Scientist: What are we looking at, and how does the starting design sit on the target?

Colleague: The target is a bacterial Tlde1 domain-containing protein, and the binder is a 91-residue minibinder. Every structure and every effect on binding here is computed by a prediction model; none is a laboratory measurement.

Scientist: Here are the two starting sequences.
Target: MAWTYHQSTGEMYHNGELVETGYSGRMTNKNNPDRQQVKGLGPIPRGKYRIDSFNSSKGPMTIVLKPDSSNEMFGRDAFRIHGERIHGPRGWASEGCIILGPNTRWSIIRSGDRDLEVVK
Starting binder: DERMEKVYEKLKERLKKFENEKLKVDVQLERDHMGELIIIVQLSARKEDEEKEEGILVMVYEENGELKVKAESEKIRKKIKKIVEEVAKEV

Co-folded model of the target and the binder:
């Protein structure tokens, strides 16, 4: 897999090399693999995703993720990779989306590598 | 950063003038991993599915007191850099 996100650490790897540590999920559910079923709070569920497209809907370089049909998504949807809040406390931008900095998101978009796997 | 916010506001004003029925211009702020404000410009062709309005990316940031521009093409980088320099004189 070209991109790999680790739920427990928030680490994003590209071709086996650590690129950045971000986060997914909120409060005590943030980066907790045992909470991926919790809508609005848990991290992005484990599984395979296609990096589909990007837009500006959740701030600049909002990357749209499409889950593979084999993923267990627990009824959760609309997962993206986007940036941190401009104002207010940091660490609160996710209800399940992956939060990463602008340089990493730029790299994801420019790489052309469209496969993402989320692991524990 | 008060300077980057002022540059952002004026740059957005200047670049939005190019927006039309075919071209969408988004100018947005973000903080990098060091907490510094940067400006992201996205120039995209308008599409029915807003999730797929990808386009051309430009980043404006400050390094050692100097405003710098990163872009996917040198042509676009130079055009945006010129506008950024003009705007910076106004703030």
């Amino acid at each position: 897999m070209a991109w790999t996100y680790h739920q427990s650490t928030g680490e994003m790897y590209h071709n086996g090399e650590l690129v950045e540590t971000g986060y997914s999920g909120r409060m005590t559910n943030k980066n907790n693999p045992d909470r991926q079923q919790v809508k609005g709070l848990g991290p992005i569920p484990r599984g395979k995703y296609r990096i589909d497209s990007f837009n500006s809907s959740k701030g600049p370089m909002t990357i749209v993720l499409k889950p593979d049909s084999s993923n267990e998504m627990f009824g959760r949807d609309a997962f993206r990779i986007h940036g941190e809040r401009i104002h207010g406390p940091r660490g609160w931008a996710s209800e399940g989306c992956i939060i990463l900095g602008p340089n990493t998101r730029w790299s994801i978009i420019r790489s052309g590598d469209r496969d993402l796997e989320v692991v524990k | 950063d008060e300077r980057m916010e002022k540059v952002y506001e004026k740059l957005k004003e200047r670049l939005k003038k190019f927006e039309n029925e075919k071209l969408k211009v988004d100018v947005q702020l973000e903080r990098d991993h060091m907490g510094e404000l940067i400006i992201i410009v996205q120039l995209s062709a308008r599409k029915e599915d807003e999730e797929k309005e990808e386009g051309i990316l430009v980043m404006v940031y400050e390094e050692n007191g100097e405003l710098k521009v990163k872009a996917e093409s040198e042509k676009i980088r130079k055009k945006i850099k010129k506008i950024v320099e003009e705007v910076a004189k106004e703030v």

Colleague: In the predicted pose, the binder lays its strands across the target's S56–M61 loop and the helix running from P102 to R110. Binder I38 and I40 cover the target's P102, P60 and M61, while L57 and M59 lean on its W106. Around them is a polar rim: binder E30 forms a salt bridge with the target's R105, E51 pairs with K66 and R80, and E54 meets the strand at S53 and F54. Binder H33 and A45 have no steady target contact.

Scientist: Take those two first. Does H33E/A45E disrupt the binder's association with the target?

Colleague: No, association is predicted to be promoted, so this becomes the current lead. H33 touches nothing steadily, whereas E33 packs against the target's G101, P102 and N103 and hydrogen-bonds to N103 and the T104 backbone. E45 still touches nothing. The new polar contacts probably help, even with the target's like-charged E20 nearby, but the pair was not separated.

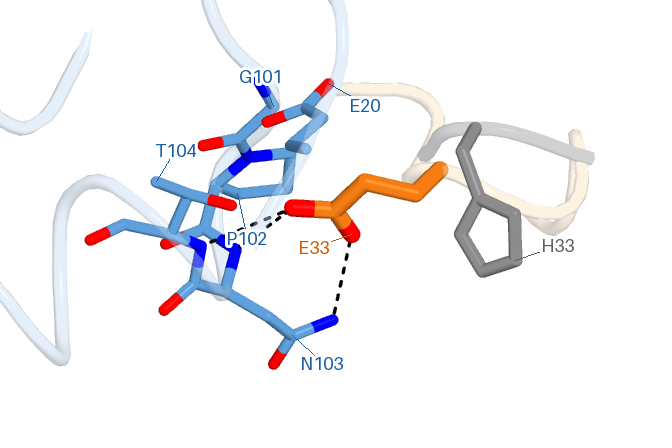
Close-up of H33E, with the old side chain in gray, the new one in orange and target residues E20, G101, P102, N103 and T104 in blue. Dashes in these pictures mark polar contacts in a single prediction; the discussion ignores those that don't recur across predictions.

Scientist: Should E54Y/K70N be avoided?

Colleague: Yes, predicted binding drops by a large margin, and the current lead stays. E54 packs on the target's S53 and F54 and hydrogen-bonds to F54's backbone; K70 packs on W106. In the new model the pose shifts and neither Y54 nor N70 keeps a steady contact. A bulky aromatic ring may not fit where E54 sat, though the loss can't be pinned on one substitution.

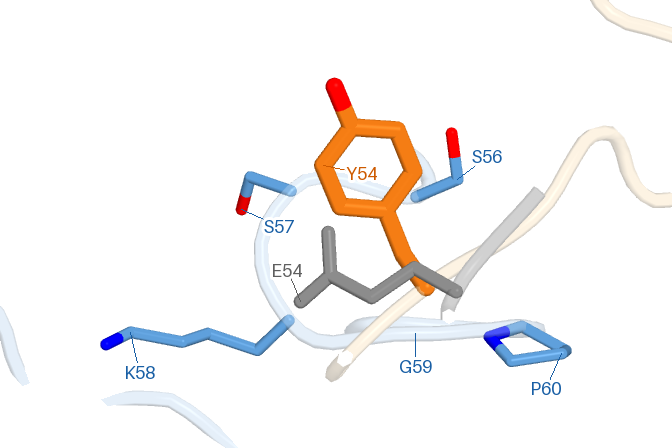
Close-up of E54Y, with the old binder laid onto the new pose, near target residues S56, S57, K58, G59 and P60.

Scientist: Does Q42H/E50L render the binder less effective at binding the target?

Colleague: No; it's predicted to be about equally effective, so it isn't carried forward. Q42 hydrogen-bonds to the backbone of the target's M61. H42 instead packs on F54 and N55 and hydrogen-bonds to S56. E50 only grazes N55, and L50 loses even that. One set of polar contacts seems to replace another.

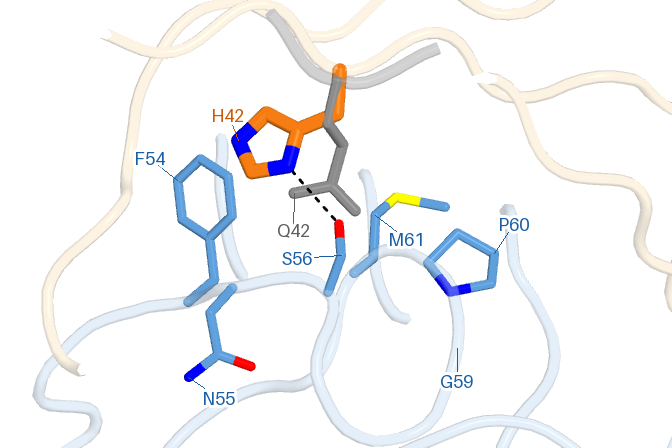
Close-up of Q42H, with target residues F54, N55, S56, G59, P60 and M61.

Scientist: Will I40V/A71S let the binder engage the target more strongly?

Colleague: Yes, more strongly, according to the prediction, and it becomes the current lead. Yet the contacts hardly change: V40 packs on the target's P60 and M61 just as I40 does, and residue 71 skims W106 either way. Valine keeps the greasy, strand-friendly character of isoleucine, but the listed contacts don't explain the gain or say which substitution brings it.

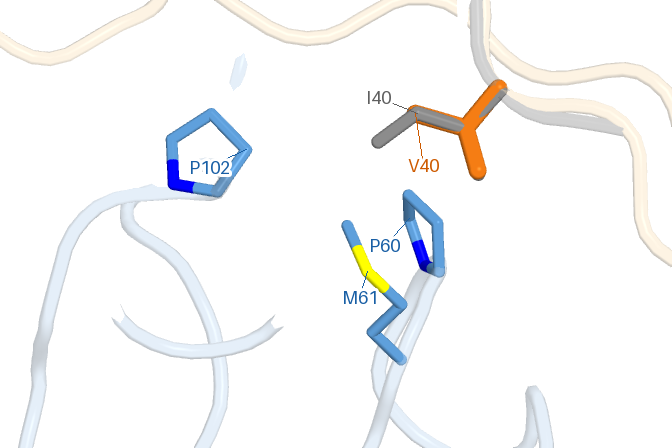
Close-up of I40V, with target residues P60, M61 and P102.

Scientist: Briefly: E50A/M59A and binding?

Colleague: No real effect predicted; the current lead stays. M59 packs on the target's P102 and W106, and A59 keeps only W106. Residue 50 barely meets N55 before or after. Q42 picks up packing on F54 and P60, which may offset the smaller side chain at 59.

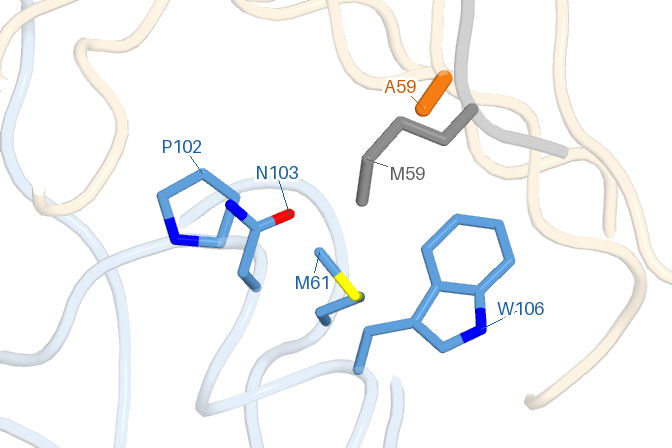
Close-up of M59A, with target residues M61, P102, N103 and W106.

Scientist: Now a single substitution, on the strand beside it. Does L57D disrupt the binder's association with the target?

Colleague: Yes, association is predicted to be badly disrupted, and the current lead stays. L57 sits among the target's F54, M61, W106 and I109. D57 still lies against M61 and W106 but loses F54 and I109. The likely reason is that a charged carboxylate is costly to bury in such a greasy pocket. With only one change made, the result belongs to this position.

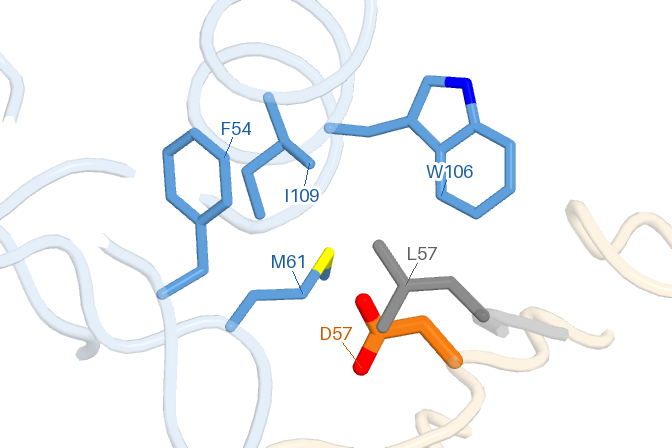
Close-up of L57D, with target residues F54, M61, W106 and I109.

Scientist: Should R31Q/K70F be avoided?

Colleague: Yes, predicted binding drops sharply, so neither is kept. That isn't obvious from the contacts. R31 only brushes the target's I86, R90 and P102, while Q31 gains a hydrogen bond to R90. F70 packs on W106, as K70 does. Local contacts survive, so they don't explain the drop, and the two substitutions can't be told apart.

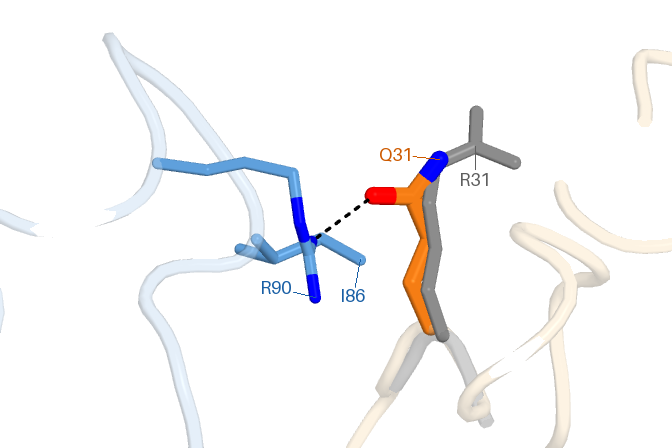
Close-up of R31Q, with target residues I86 and R90.

Scientist: Does D32Y/E33K render the binder less effective at binding the target?

Colleague: No; about equally effective, by prediction, and the current lead stands. K33 gives up E33's contacts with the target's G101, N103 and T104 and just grazes V19. Y32 moves from P102 to N103. Losing E33's hydrogen bonds should hurt, but removing a negative charge from beside the target's E20 may compensate.

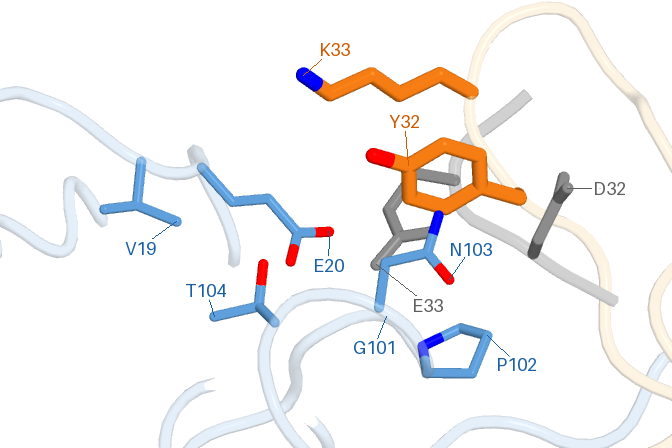
Close-up of E33K and D32Y, with target residues V19, E20, G101, P102, N103 and T104.

Scientist: Will E72N let the binder engage the target more strongly?

Colleague: No, about as strongly, the model suggests, so it's not adopted. E72 packs on the target's R110 and forms a salt bridge with it. N72 keeps the packing but, being uncharged, loses the salt bridge. That charge pair probably contributes little to the predicted binding.

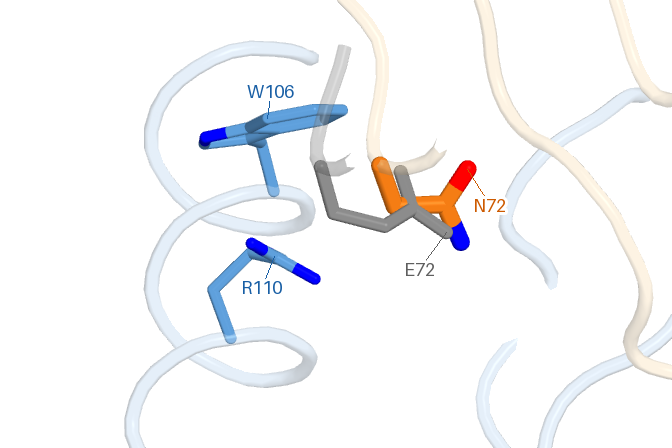
Close-up of E72N, with target residues W106 and R110.

Scientist: Briefly: V40P/K70L and binding?

Colleague: Impairs it severely, by prediction: the model no longer places the binder convincingly, and the current lead stays. V40 had packed on the target's P60 and M61, and K70 on W106, but no reliable contacts can be read for P40 or L70. Proline fits poorly inside a strand, so P40 may well disturb the binder's own sheet, though L70 could share the blame.

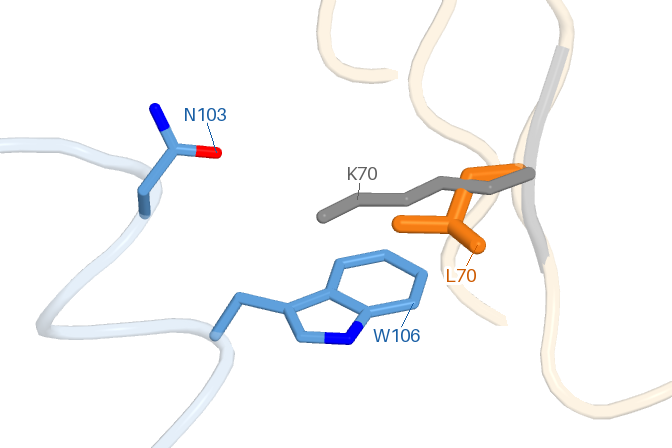
Close-up of K70L, with the variant laid onto the earlier design's pose, near target residues N103 and W106.

Scientist: Does E33D/E54F disrupt the binder's association with the target?

Colleague: Yes, association is predicted to be weaker, though not drastically so, and the current lead is unchanged. D33 stays near the target's E20 but loses the packing and hydrogen bonds E33 makes around N103. F54 still packs on S53 but loses the hydrogen bonds to F54 of the target. Aspartate's shorter side chain may simply not reach, but either substitution could matter.

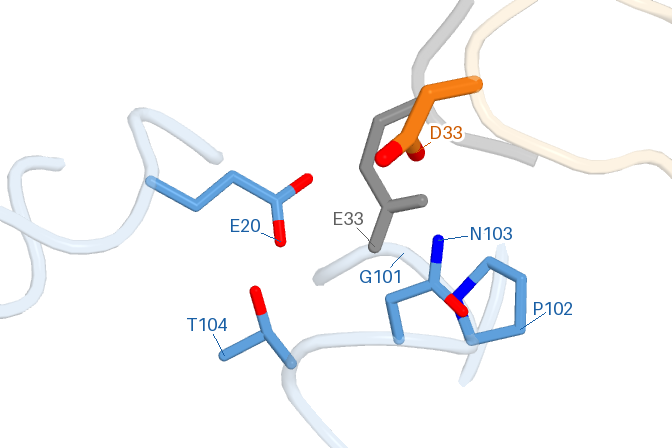
Close-up of E33D, with target residues E20, G101, P102, N103 and T104.

Scientist: Should E30I/E51A be avoided?

Colleague: Yes, predicted binding falls a long way, so the current lead stays. I30 still packs on the target's P60 and P102, but the salt bridge from E30 to R105 is gone. A51 loses E51's backbone hydrogen bonds to S53 and N55 and its packing on V64. A greasy side chain can't answer the target's positive R105, a probable part of the loss; the share due to E51A is unknown.

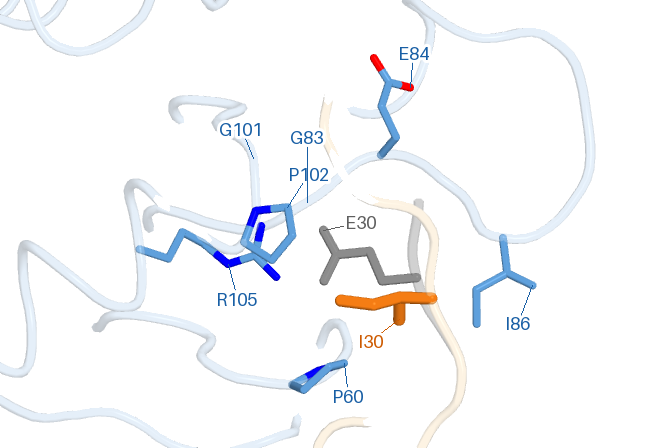
Close-up of E30I, with target residues P60, G83, E84, I86, G101, P102 and R105.

Scientist: Does G55M/M59T render the binder less effective at binding the target?

Colleague: Yes, far less effective in the prediction, and neither is kept. M55 gains packing on the target's F54 and a backbone hydrogen bond to R110, where G55 barely met F54. T59 keeps W106 but drops P102. Meanwhile, neighboring E51 loses its contacts with S53, N55 and V64. A large side chain in place of glycine may push that loop out of position, but T59 isn't ruled out.

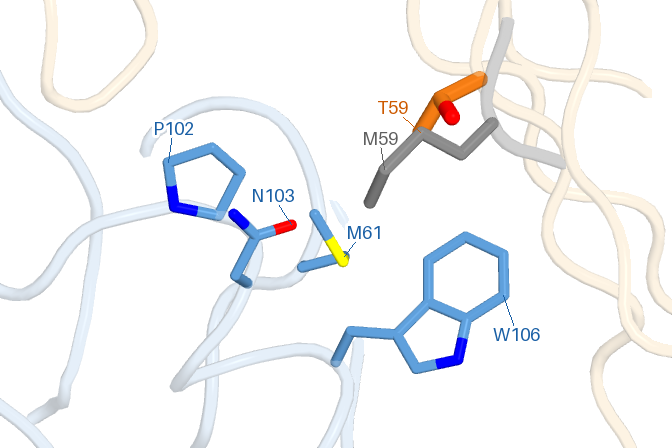
Close-up of M59T, with target residues M61, P102, N103 and W106.

Scientist: Will V40M/Q42M let the binder engage the target more strongly?

Colleague: No, about as strongly, as modelled, and the current lead holds. M40 keeps V40's packing on the target's P60 and M61 and adds W106. M42 swaps Q42's hydrogen bond to the M61 backbone for packing on F54 and N55. The added greasy contact probably just balances the lost polar one.

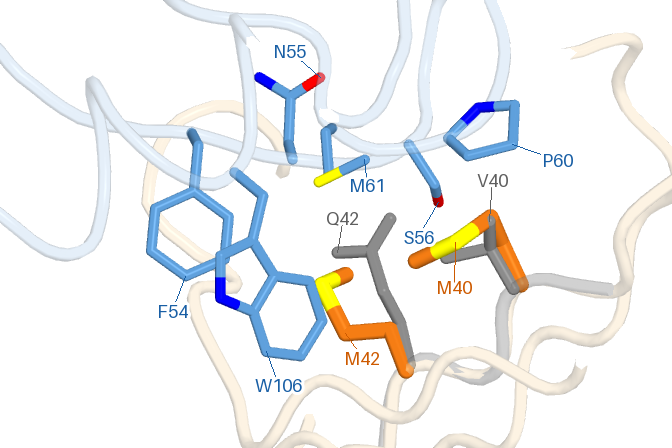
Close-up of Q42M and V40M, with target residues F54, N55, S56, P60, M61 and W106.

Scientist: Briefly: E30V/R31A and binding?

Colleague: Impairs it strongly, by prediction; the current lead stays. V30 packs on the target's P60 and P102 as E30 does, but without the salt bridge to R105. A31 brushes I86, R90 and P102 much as R31 does. Losing the charge opposite R105 is again a plausible cause, though R31A came with it.

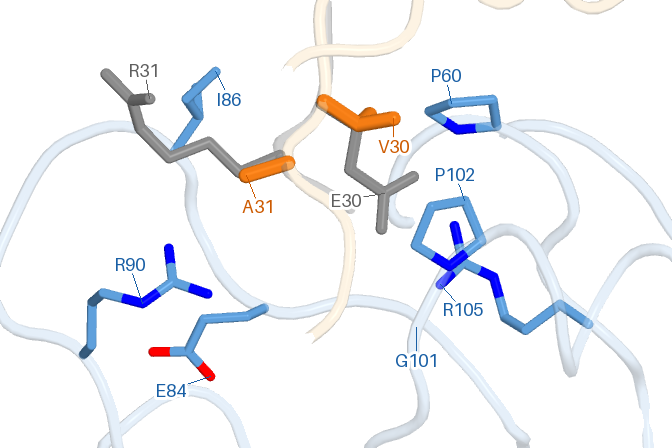
Close-up of E30V and R31A, with target residues P60, E84, I86, R90, G101, P102 and R105.

Scientist: Does E53N disrupt the binder's association with the target?

Colleague: No, association is predicted to be essentially unaffected, so there's no reason to carry it forward. Residue 53 only skims the target's F54, as glutamate or as asparagine. Some neighboring contacts rearrange, but a side chain this marginal probably has little to lose.

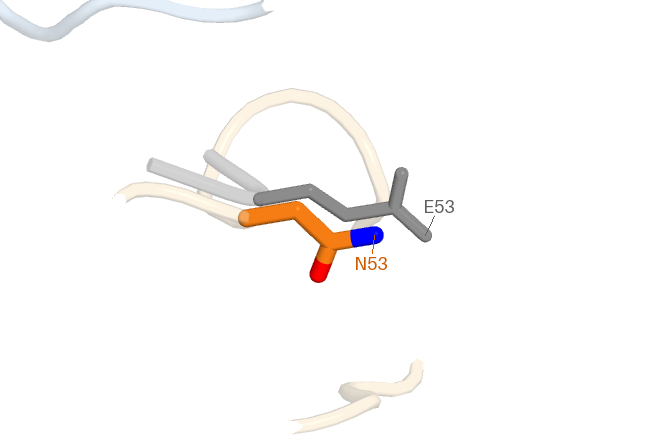
Close-up of E53N, with no target residue close enough to be drawn.

Scientist: Should D26V be avoided?

Colleague: No, it's predicted to boost binding, and it becomes the current lead. D26 packs on the target's S56 and hydrogen-bonds to it; V26 keeps only the packing. Q28 next to it now hydrogen-bonds to the S56 backbone. Perhaps valine avoids the cost of burying a charge there. As a lone substitution, it can take the credit.

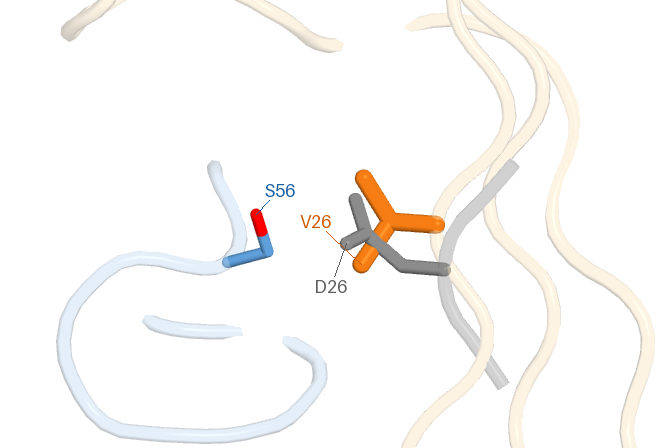
Close-up of D26V, with target residue S56.

Scientist: So which design comes out on top?

Colleague: That one, carrying H33E, A45E, I40V, A71S and D26V. It is predicted to bind far better than the starting design, with a confidently modelled interface.
Best binder: DERMEKVYEKLKERLKKFENEKLKVVVQLERDEMGELIIVVQLSERKEDEEKEEGILVMVYEENGELKVKSESEKIRKKIKKIVEEVAKEV

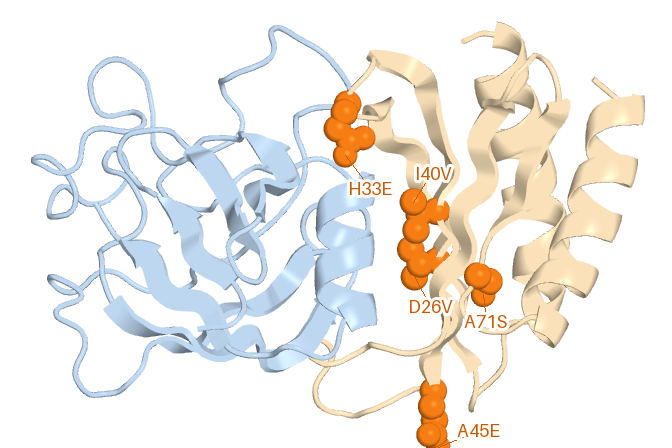
The whole final complex, with the target in pale blue, the binder in pale orange and the side chains that differ from the start as orange spheres.

Scientist: What does this target want from a binder, then?

Colleague: The predictions favor a greasy center with a selective polar rim. The clearest requirement is at binder position 57: keep leucine, or something similarly greasy, against the target's F54, M61, W106 and I109, and avoid charge. Position 40 also suits a greasy side chain over P60 and M61. Isoleucine, valine and methionine all keep that packing, while proline is a poor bet in the strand. Position 59 is looser: alanine is tolerated alongside E50A, while threonine appears only in a failing pair.

Scientist: And the rim?

Colleague: At 30, keep glutamate facing the target's R105; both greasy replacements come with large predicted losses, though always with a partner substitution. At 54, glutamate looks better than an aromatic, with the same caveat. Keeping E51, G55, R31 and K70 is the cautious choice, since changes there appear only in pairs that fare badly. At 26, valine is favored over aspartate beside S56.

Scientist: Is E33 essential?

Colleague: Not strictly. Glutamate arrives with a gain and aspartate with a loss, but lysine paired with D32Y is neutral, so hydrogen bonds to N103 are useful rather than indispensable. Positions 42, 50, 53 and 72 tolerate the changes tried, which makes them poor places to expect large gains. And a preserved contact isn't proof of preserved binding: F70 still packs on W106 in a design predicted to be much worse.